Client: A lysine stands beside a patch of leucines on my target, an Hpt domain-containing protein from uncultured Desulfovibrio sp.

The target sequence: MGEHFLDVKEALPRVGGNETLYRKLLGTFMEDERETAVQVEGALRNDDRDTAWKLVHNLKGAAANLGAKPLASAAFELEMAIRAGADTAALLGRFSRTLTDTLVAMATYRSA

The starting nanobody: EVQLVESGGGLVQAGGSLRLSCVASGIISSNHVMAWYRQPPGNERDWVATILGGDIDYADSVKGRFTVSRDNAKNTLYLQMNSLEPEDTATYYCWDFRHNIWGQGTLVTVSS

Computed backbone of the complex, before any changes:
Amino acid sequence: MGEHFLDVKEALPRVGGNETLYRKLLGTFMEDERETAVQVEGALRNDDRDTAWKLVHNLKGAAANLGAKPLASAAFELEMAIRAGADTAALLGRFSRTLTDTLVAMATYRSA
Amino acid sequence: EVQLVESGGGLVQAGGSLRLSCVASGIISSNHVMAWYRQPPGNERDWVATILGGDIDYADSVKGRFTVSRDNAKNTLYLQMNSLEPEDTATYYCWDFRHNIWGQGTLVTVSS
Repeated sequence: MGEHFLDVKEALPRVGGNETLYRKLLGTFMEDERETAVQVEGALRNDDRDTAWKLVHNLKGAAANLGAKPLASAAFELEMAIRAGADTAALLGRFSRTLTDTLVAMATYRSA
Repeated sequence: EVQLVESGGGLVQAGGSLRLSCVASGIISSNHVMAWYRQPPGNERDWVATILGGDIDYADSVKGRFTVSRDNAKNTLYLQMNSLEPEDTATYYCWDFRHNIWGQGTLVTVSS
């Protein structure tokens, strides 16, 4: 279940197999991004698409680097809809749920 | 948008030293995770070191010889390389974790 949300085997080589550093990077991501879905929702509600896009875009890059592939995919779809001026409601919902599940997977990995 | 420019590479004899700089354009907070990577000729890009807040992690091959520091006032990340060996010959890249942005690299050649 957590393995679906976080592909550690794919990500670890990017830090030379340094598992301690990888765990620190997961912690940084969790701290930086725990509020992001709420912030994106707020920005979209205020018609601030630039802020919403930046938040999602930056999260996408960090998630991809850490091996959080479903989250990176959800972020990619949401950022494309934001840029296109398309409806974002369903994509924001999926993004928020995927972020929650990814953060749980990261927490589980860090404590193991 | 953040852009990274590395400098300070060159030709140096084995046993010598070089100091690389990575200047960031745009605003980079002290919380940003940044790293140095290197790509030896004909090989894959290898992790060298990561700075995360006040913590610095080094690849085993460079520990004790390389030192990372950051000057937030100048938006600059440094890599001090001492006791250089021919195996350190590579293009050195600066990387920003959150934005997934690479510089164009600076070539270091260590002659035997």

Consultant: That is Lys24, near Leu21 and Leu25 on a target helix. Nanobody numbering here is sequential, not an antibody scheme. All structures and binding changes are computed, and none is confirmed by measurement.

Client: Evaluate threonine 50 to arginine, in the nanobody's CDR2: better binder, worse or equivalent?

Consultant: A far worse binder, by prediction. Thr50 rests against the target's Leu21, whereas the arginine candidate finds no reliable pose. A long, charged side chain probably fits poorly against that leucine.

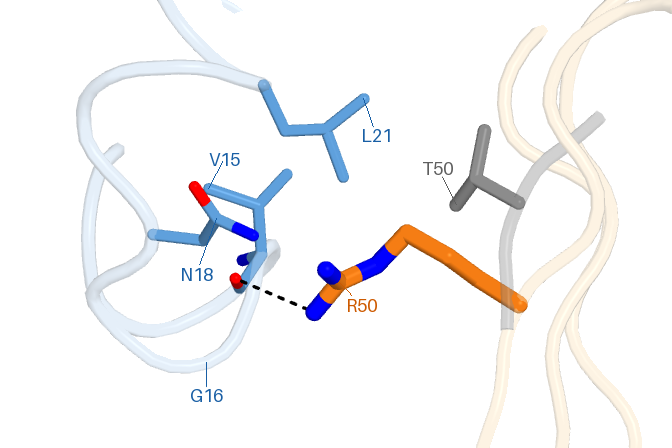
Threonine 50 to arginine near target Val15, Asn18 and Leu21, with the old side chain gray, the new orange and target residues blue. Each close-up shows one of several predicted models, with close polar atoms joined by dashes; the text follows the consensus of the predictions, so the two can differ.

Client: Could leucine 52 to phenylalanine, with phenylalanine 97 to valine, cost the binder some grip?

Consultant: Yes, the predicted grip loosens greatly. Leu52 in CDR2 lies against the target's Lys24, and Phe97 in CDR3 covers its Leu25, Ala62 and Leu66. The candidate's placement is uncertain. Valine may be too small for that hydrophobic patch, but either replacement could be responsible.

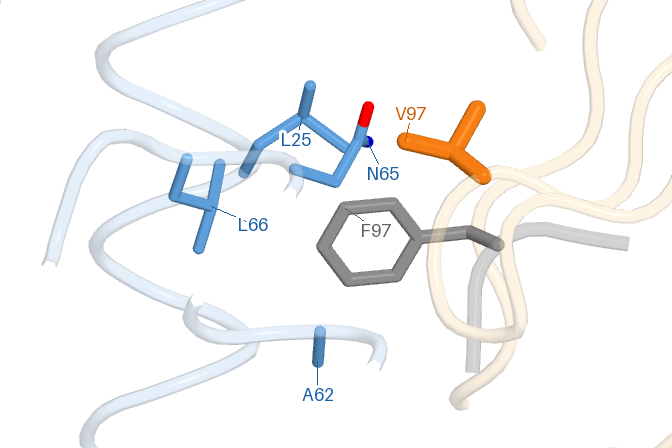
Phenylalanine 97 to valine near target Leu25, Ala62 and Leu66.

Client: What is your best estimate for aspartate 57 to phenylalanine with asparagine 100 to aspartate?

Consultant: Binding strengthens, by this estimate, and both carry forward. CDR2 position 57 trades its salt bridge with the target's Lys24 for ring packing across Thr20, Leu21 and Lys24. In CDR3, Asp100 keeps the hydrogen bond to target Asn65 and adds contact with Gly61. Framework Trp47 loses touch with target Asn18. Broader packing may help, though the credit cannot be divided.

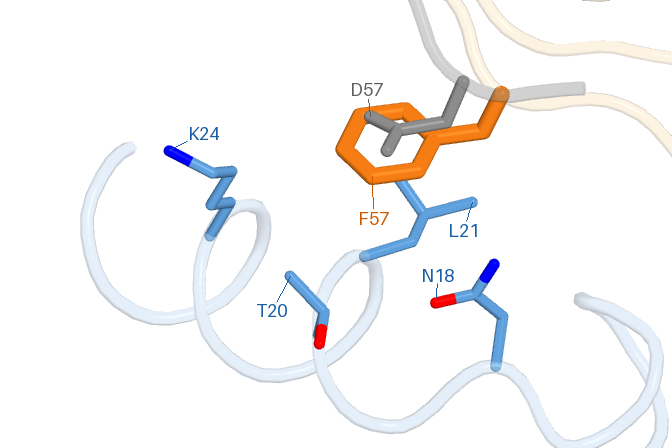
Aspartate 57 to phenylalanine near target Thr20, Leu21 and Lys24.

Client: Is the candidate with histidine 32 to alanine and methionine 34 to leucine a poorer binder than that incumbent?

Consultant: No, it is predicted to bind better, and both replacements stay. Neither CDR1 position touches the target steadily, before or after. Trp47 regains target Asn18, but the contacts offer no clear explanation.

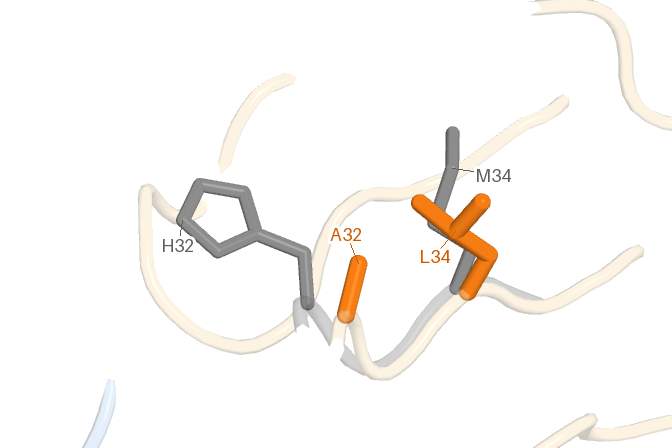
Histidine 32 to alanine and methionine 34 to leucine, with no target residue close enough to draw.

Client: Evaluate phenylalanine 97 to lysine together with arginine 98 to tyrosine.

Consultant: A much worse binder, as modelled. Of the target's hydrophobic patch, Lys97 retains only Leu25, which the binder's Leu52 stops touching. Next door in CDR3, Tyr98 meets target Thr28 in place of arginine's salt bridge to Asp32. Both lost packing and lost charge pairing could matter.

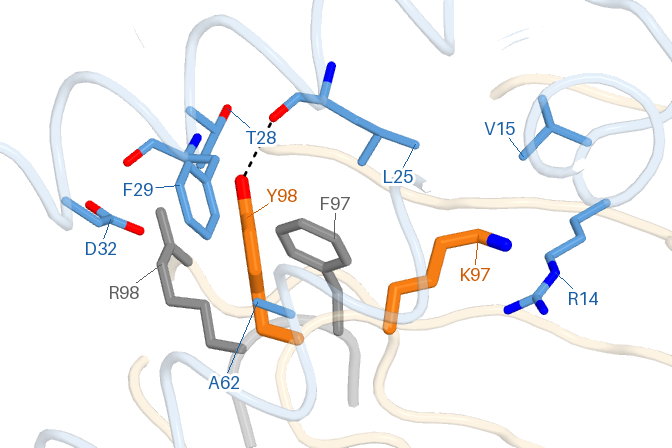
Phenylalanine 97 to lysine and arginine 98 to tyrosine near target Leu25, Thr28 and Asp32.

Client: Could leucine 52 to tryptophan, with phenylalanine 97 to leucine, loosen the hold?

Consultant: Yes, sharply, in the prediction. Trp52 meets the target's Thr28 instead of Lys24 and Leu25, while Leu97 keeps Leu25 and Ala62 but misses Leu66. The nanobody shifts, and its Phe57 leaves target Thr20. The bulky tryptophan may displace it, or the smaller leucine may anchor it poorly.

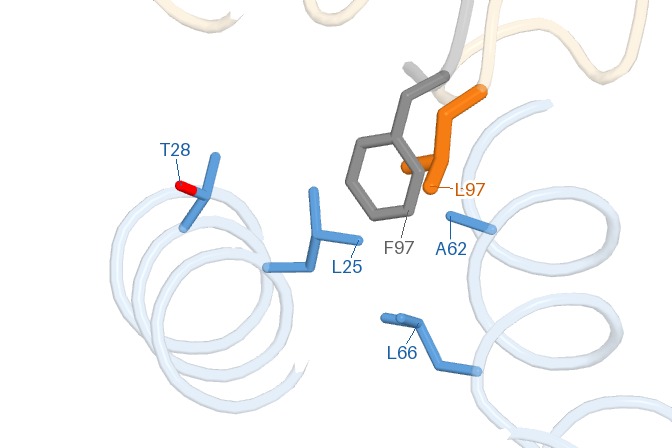
Phenylalanine 97 to leucine near target Leu25, Ala62 and Leu66.

Client: Would you estimate that leucine 52 to glycine, with phenylalanine 97 to tyrosine, strengthens, weakens or preserves binding?

Consultant: Weakens it greatly, by this estimate. Lacking a side chain, Gly52 loses the target's Leu25 and only grazes Lys24. Tyr97 keeps the same partners as phenylalanine. The gap at 52 is a plausible cause, though a hydroxyl on a hydrophobic patch may also cost something.

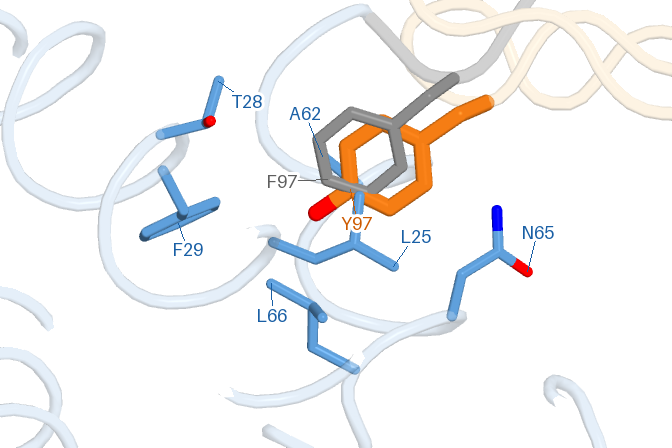
Phenylalanine 97 to tyrosine near target Leu25, Ala62 and Leu66.

Client: Does leucine 52 to phenylalanine alone give a poorer binder than the incumbent?

Consultant: Yes, a poorer one is predicted. The ring keeps the target's Lys24 and Leu25 and adds Thr28, but the binder's Arg98 loses its packing against target Asp32. Extra bulk here may unsettle the neighbouring fit.

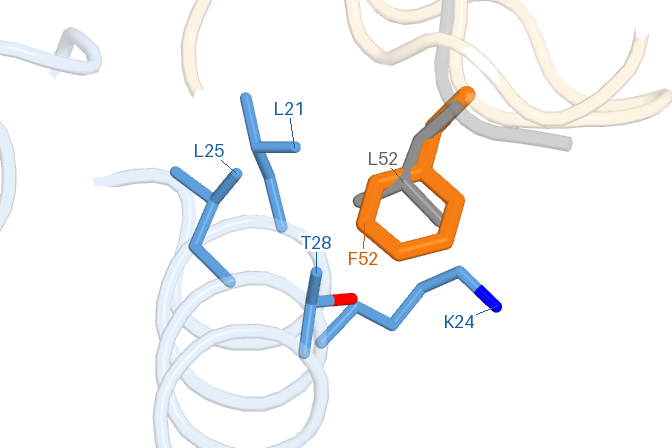
Leucine 52 to phenylalanine near target Lys24, Leu25 and Thr28.

Client: Evaluate threonine 50 to leucine with phenylalanine 57 to glutamate.

Consultant: A far worse binder, computationally. Both original residues touch the target's Leu21, and Phe57 also covers Thr20 and Lys24. No dependable pose emerges, so any pairing of glutamate with that lysine is speculation. Crowding at 50 or losing the ring could be the cause.

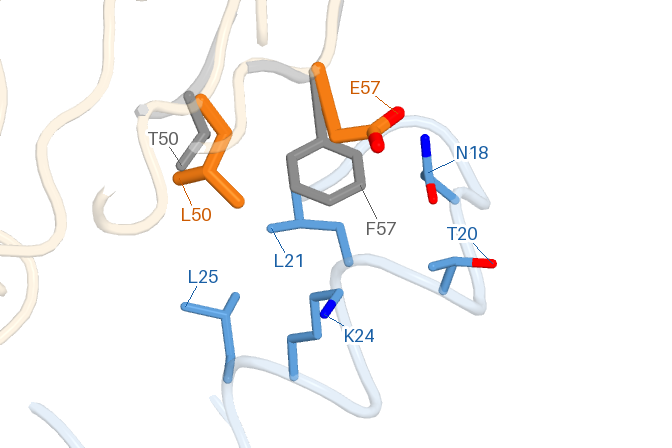
Threonine 50 to leucine and phenylalanine 57 to glutamate, laid onto the earlier pose near target Thr20, Leu21 and Lys24.

Client: Could valine 33 to leucine, with phenylalanine 97 to methionine, cost some grip?

Consultant: Yes, the modelled grip loosens a great deal. CDR1 position 33 only brushes the target's Leu25 and Thr28 either way. Met97 holds Leu25 but lets go of Ala62 and Leu66. A flexible chain may substitute poorly for a flat ring, although this pair cannot isolate that.

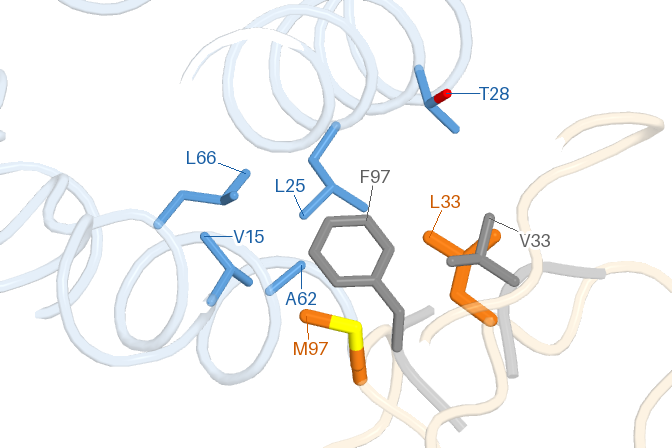
Valine 33 to leucine and phenylalanine 97 to methionine near target Leu25, Ala62 and Leu66.

Client: What is your estimate for arginine 98 to threonine?

Consultant: Binding weakens, by this estimate. Arginine packs against the target's Asp32 and pairs with its charge. Short, neutral threonine merely skims Asp32 and Asn58, suggesting that reach and positive charge matter here.

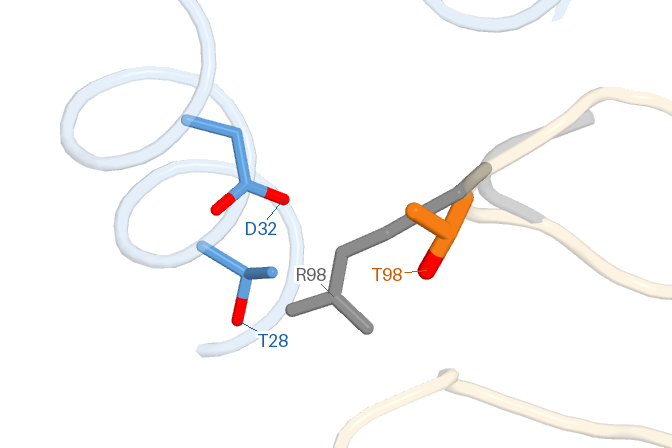
Arginine 98 to threonine near target Thr28 and Asp32.

Client: Is the serine 29 to phenylalanine candidate a poorer binder than the incumbent?

Consultant: No, it is predicted to be better and becomes the incumbent. This CDR1 position has no lasting target contact with either side chain. The binder's Phe97 gains target Thr28, so the effect may be indirect, perhaps through loop shape.

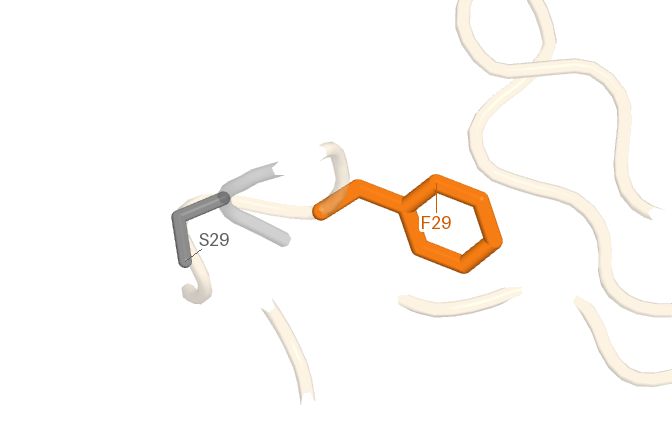
Serine 29 to phenylalanine, with no target residue close enough to draw.

Client: Evaluate threonine 50 to tyrosine with leucine 52 to arginine.

Consultant: A much worse binder, by prediction. The incumbent's residues fit against the target's Leu21, Lys24 and Leu25, while the candidate has no trustworthy pose. Tyrosine may crowd Leu21, and arginine may repel Lys24.

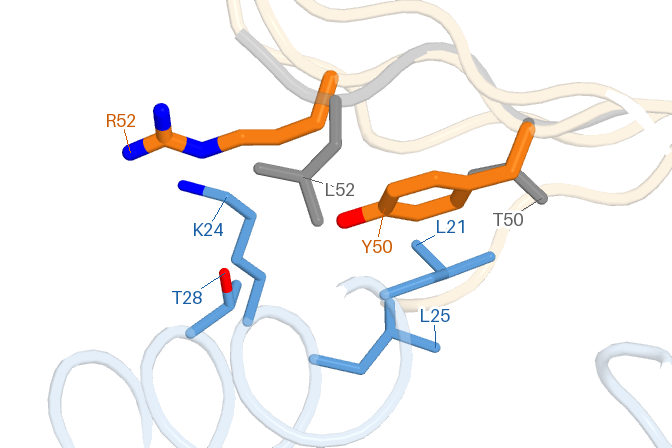
Threonine 50 to tyrosine and leucine 52 to arginine, laid onto the earlier pose near target Leu21, Lys24 and Leu25.

Client: Could phenylalanine 57 to valine cost some grip?

Consultant: Yes, the predicted grip loosens. Valine gives up the target's Thr20 and Lys24 and only grazes Asn18 and Leu21. Trp47 also loses target Gly16, and Phe97 loses Thr28. Hydrophobicity alone seems insufficient without the ring's breadth.

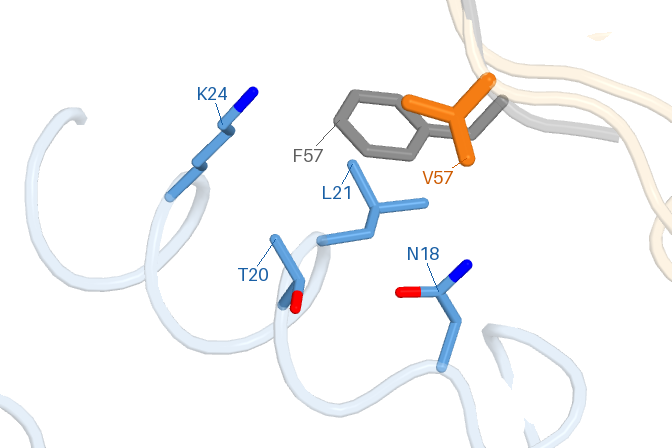
Phenylalanine 57 to valine near target Asn18, Thr20, Leu21 and Lys24.

Client: Does arginine 98 to tyrosine alone strengthen, weaken or preserve binding?

Consultant: Weakens it greatly, by this estimate. Tyrosine packs against the target's Thr28, Phe29, Asp32 and Ala62, hydrogen bonding to Asp32 and the backbone of Thr28 and Phe29. Yet the salt bridge goes, and the binder's Asp100 loses target Gly61 and Asn65, while Phe97 trades Thr28 for Asn65. The new contacts apparently cannot repay those losses.

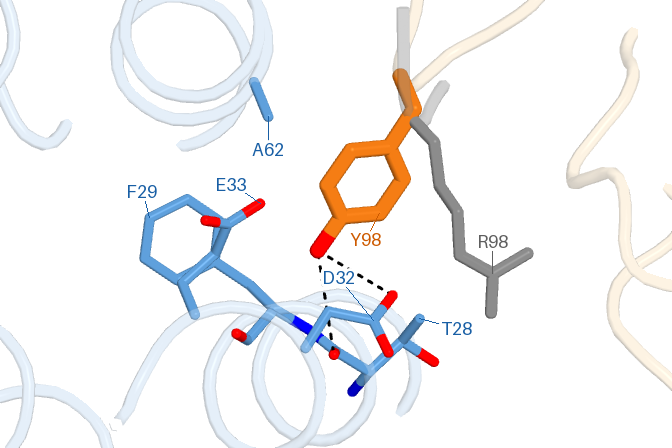
Arginine 98 to tyrosine near target Thr28, Phe29, Asp32 and Ala62.

Client: Is the candidate with phenylalanine 57 to aspartate and arginine 98 to aspartate poorer than the incumbent?

Consultant: Yes, far poorer in the prediction. Asp57 restores the salt bridge to the target's Lys24 but loses Thr20. Asp98 leaves target Asp32, possibly repelled, and just brushes Asn58, Gly61 and Ala62. The binder's Phe97 and His99 gain hydrogen bonds to target Asn65 and Asn58 respectively, but Asp100 loses its contacts. Either replacement may contribute.

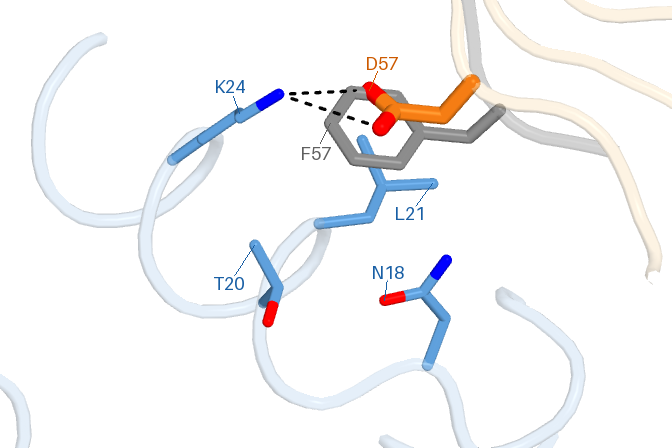
Phenylalanine 57 to aspartate near target Thr20, Leu21 and Lys24.

Client: Which design comes out best overall?

Consultant: The one carrying Phe29, Ala32, Leu34, Phe57 and Asp100. It is predicted to bind far better than the start, with a confidently modelled interface.

Its sequence: EVQLVESGGGLVQAGGSLRLSCVASGIIFSNAVLAWYRQPPGNERDWVATILGGDIFYADSVKGRFTVSRDNAKNTLYLQMNSLEPEDTATYYCWDFRHDIWGQGTLVTVSS

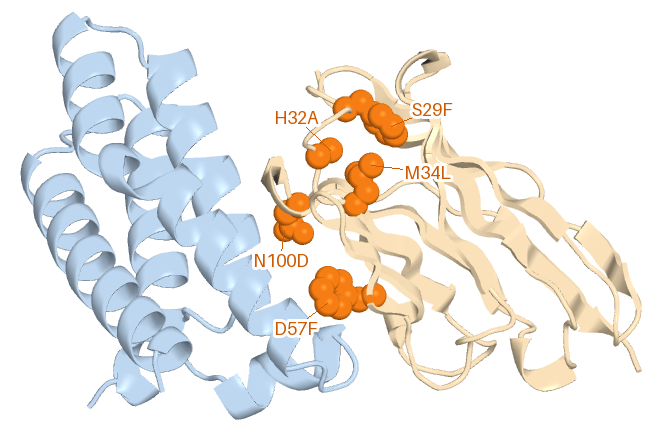
The final complex, with the target pale blue, the binder pale orange and side chains that differ from the start as orange spheres.

Client: What does this target want from a binder?

Consultant: The predictions favor hydrophobic cover for its helical leucines, bordered by polar contacts. In CDR2, that means compact Thr50 against target Leu21, medium-sized Leu52 against Lys24 and Leu25, and aromatic Phe57 across Thr20, Leu21 and Lys24, with the binder's Asp55 pairing with that lysine.

In CDR3, they favor Phe97 over target Leu25, Thr28, Ala62 and Leu66, although it is only ever replaced alongside another residue. Long, positive Arg98 suits target Asp32, while the binder's Trp95 and Asp100 engage Asn65. Framework Tyr37 hydrogen bonds to the backbone of target Arg14, and Trp47 covers Val15, Gly16, Asn18 and Leu21. The favored CDR1 replacements appear to act indirectly.

The predictions argue against extra bulk at binder positions 50 and 52, shrinking 57, and giving up the positive charge at 98, even for additional contacts.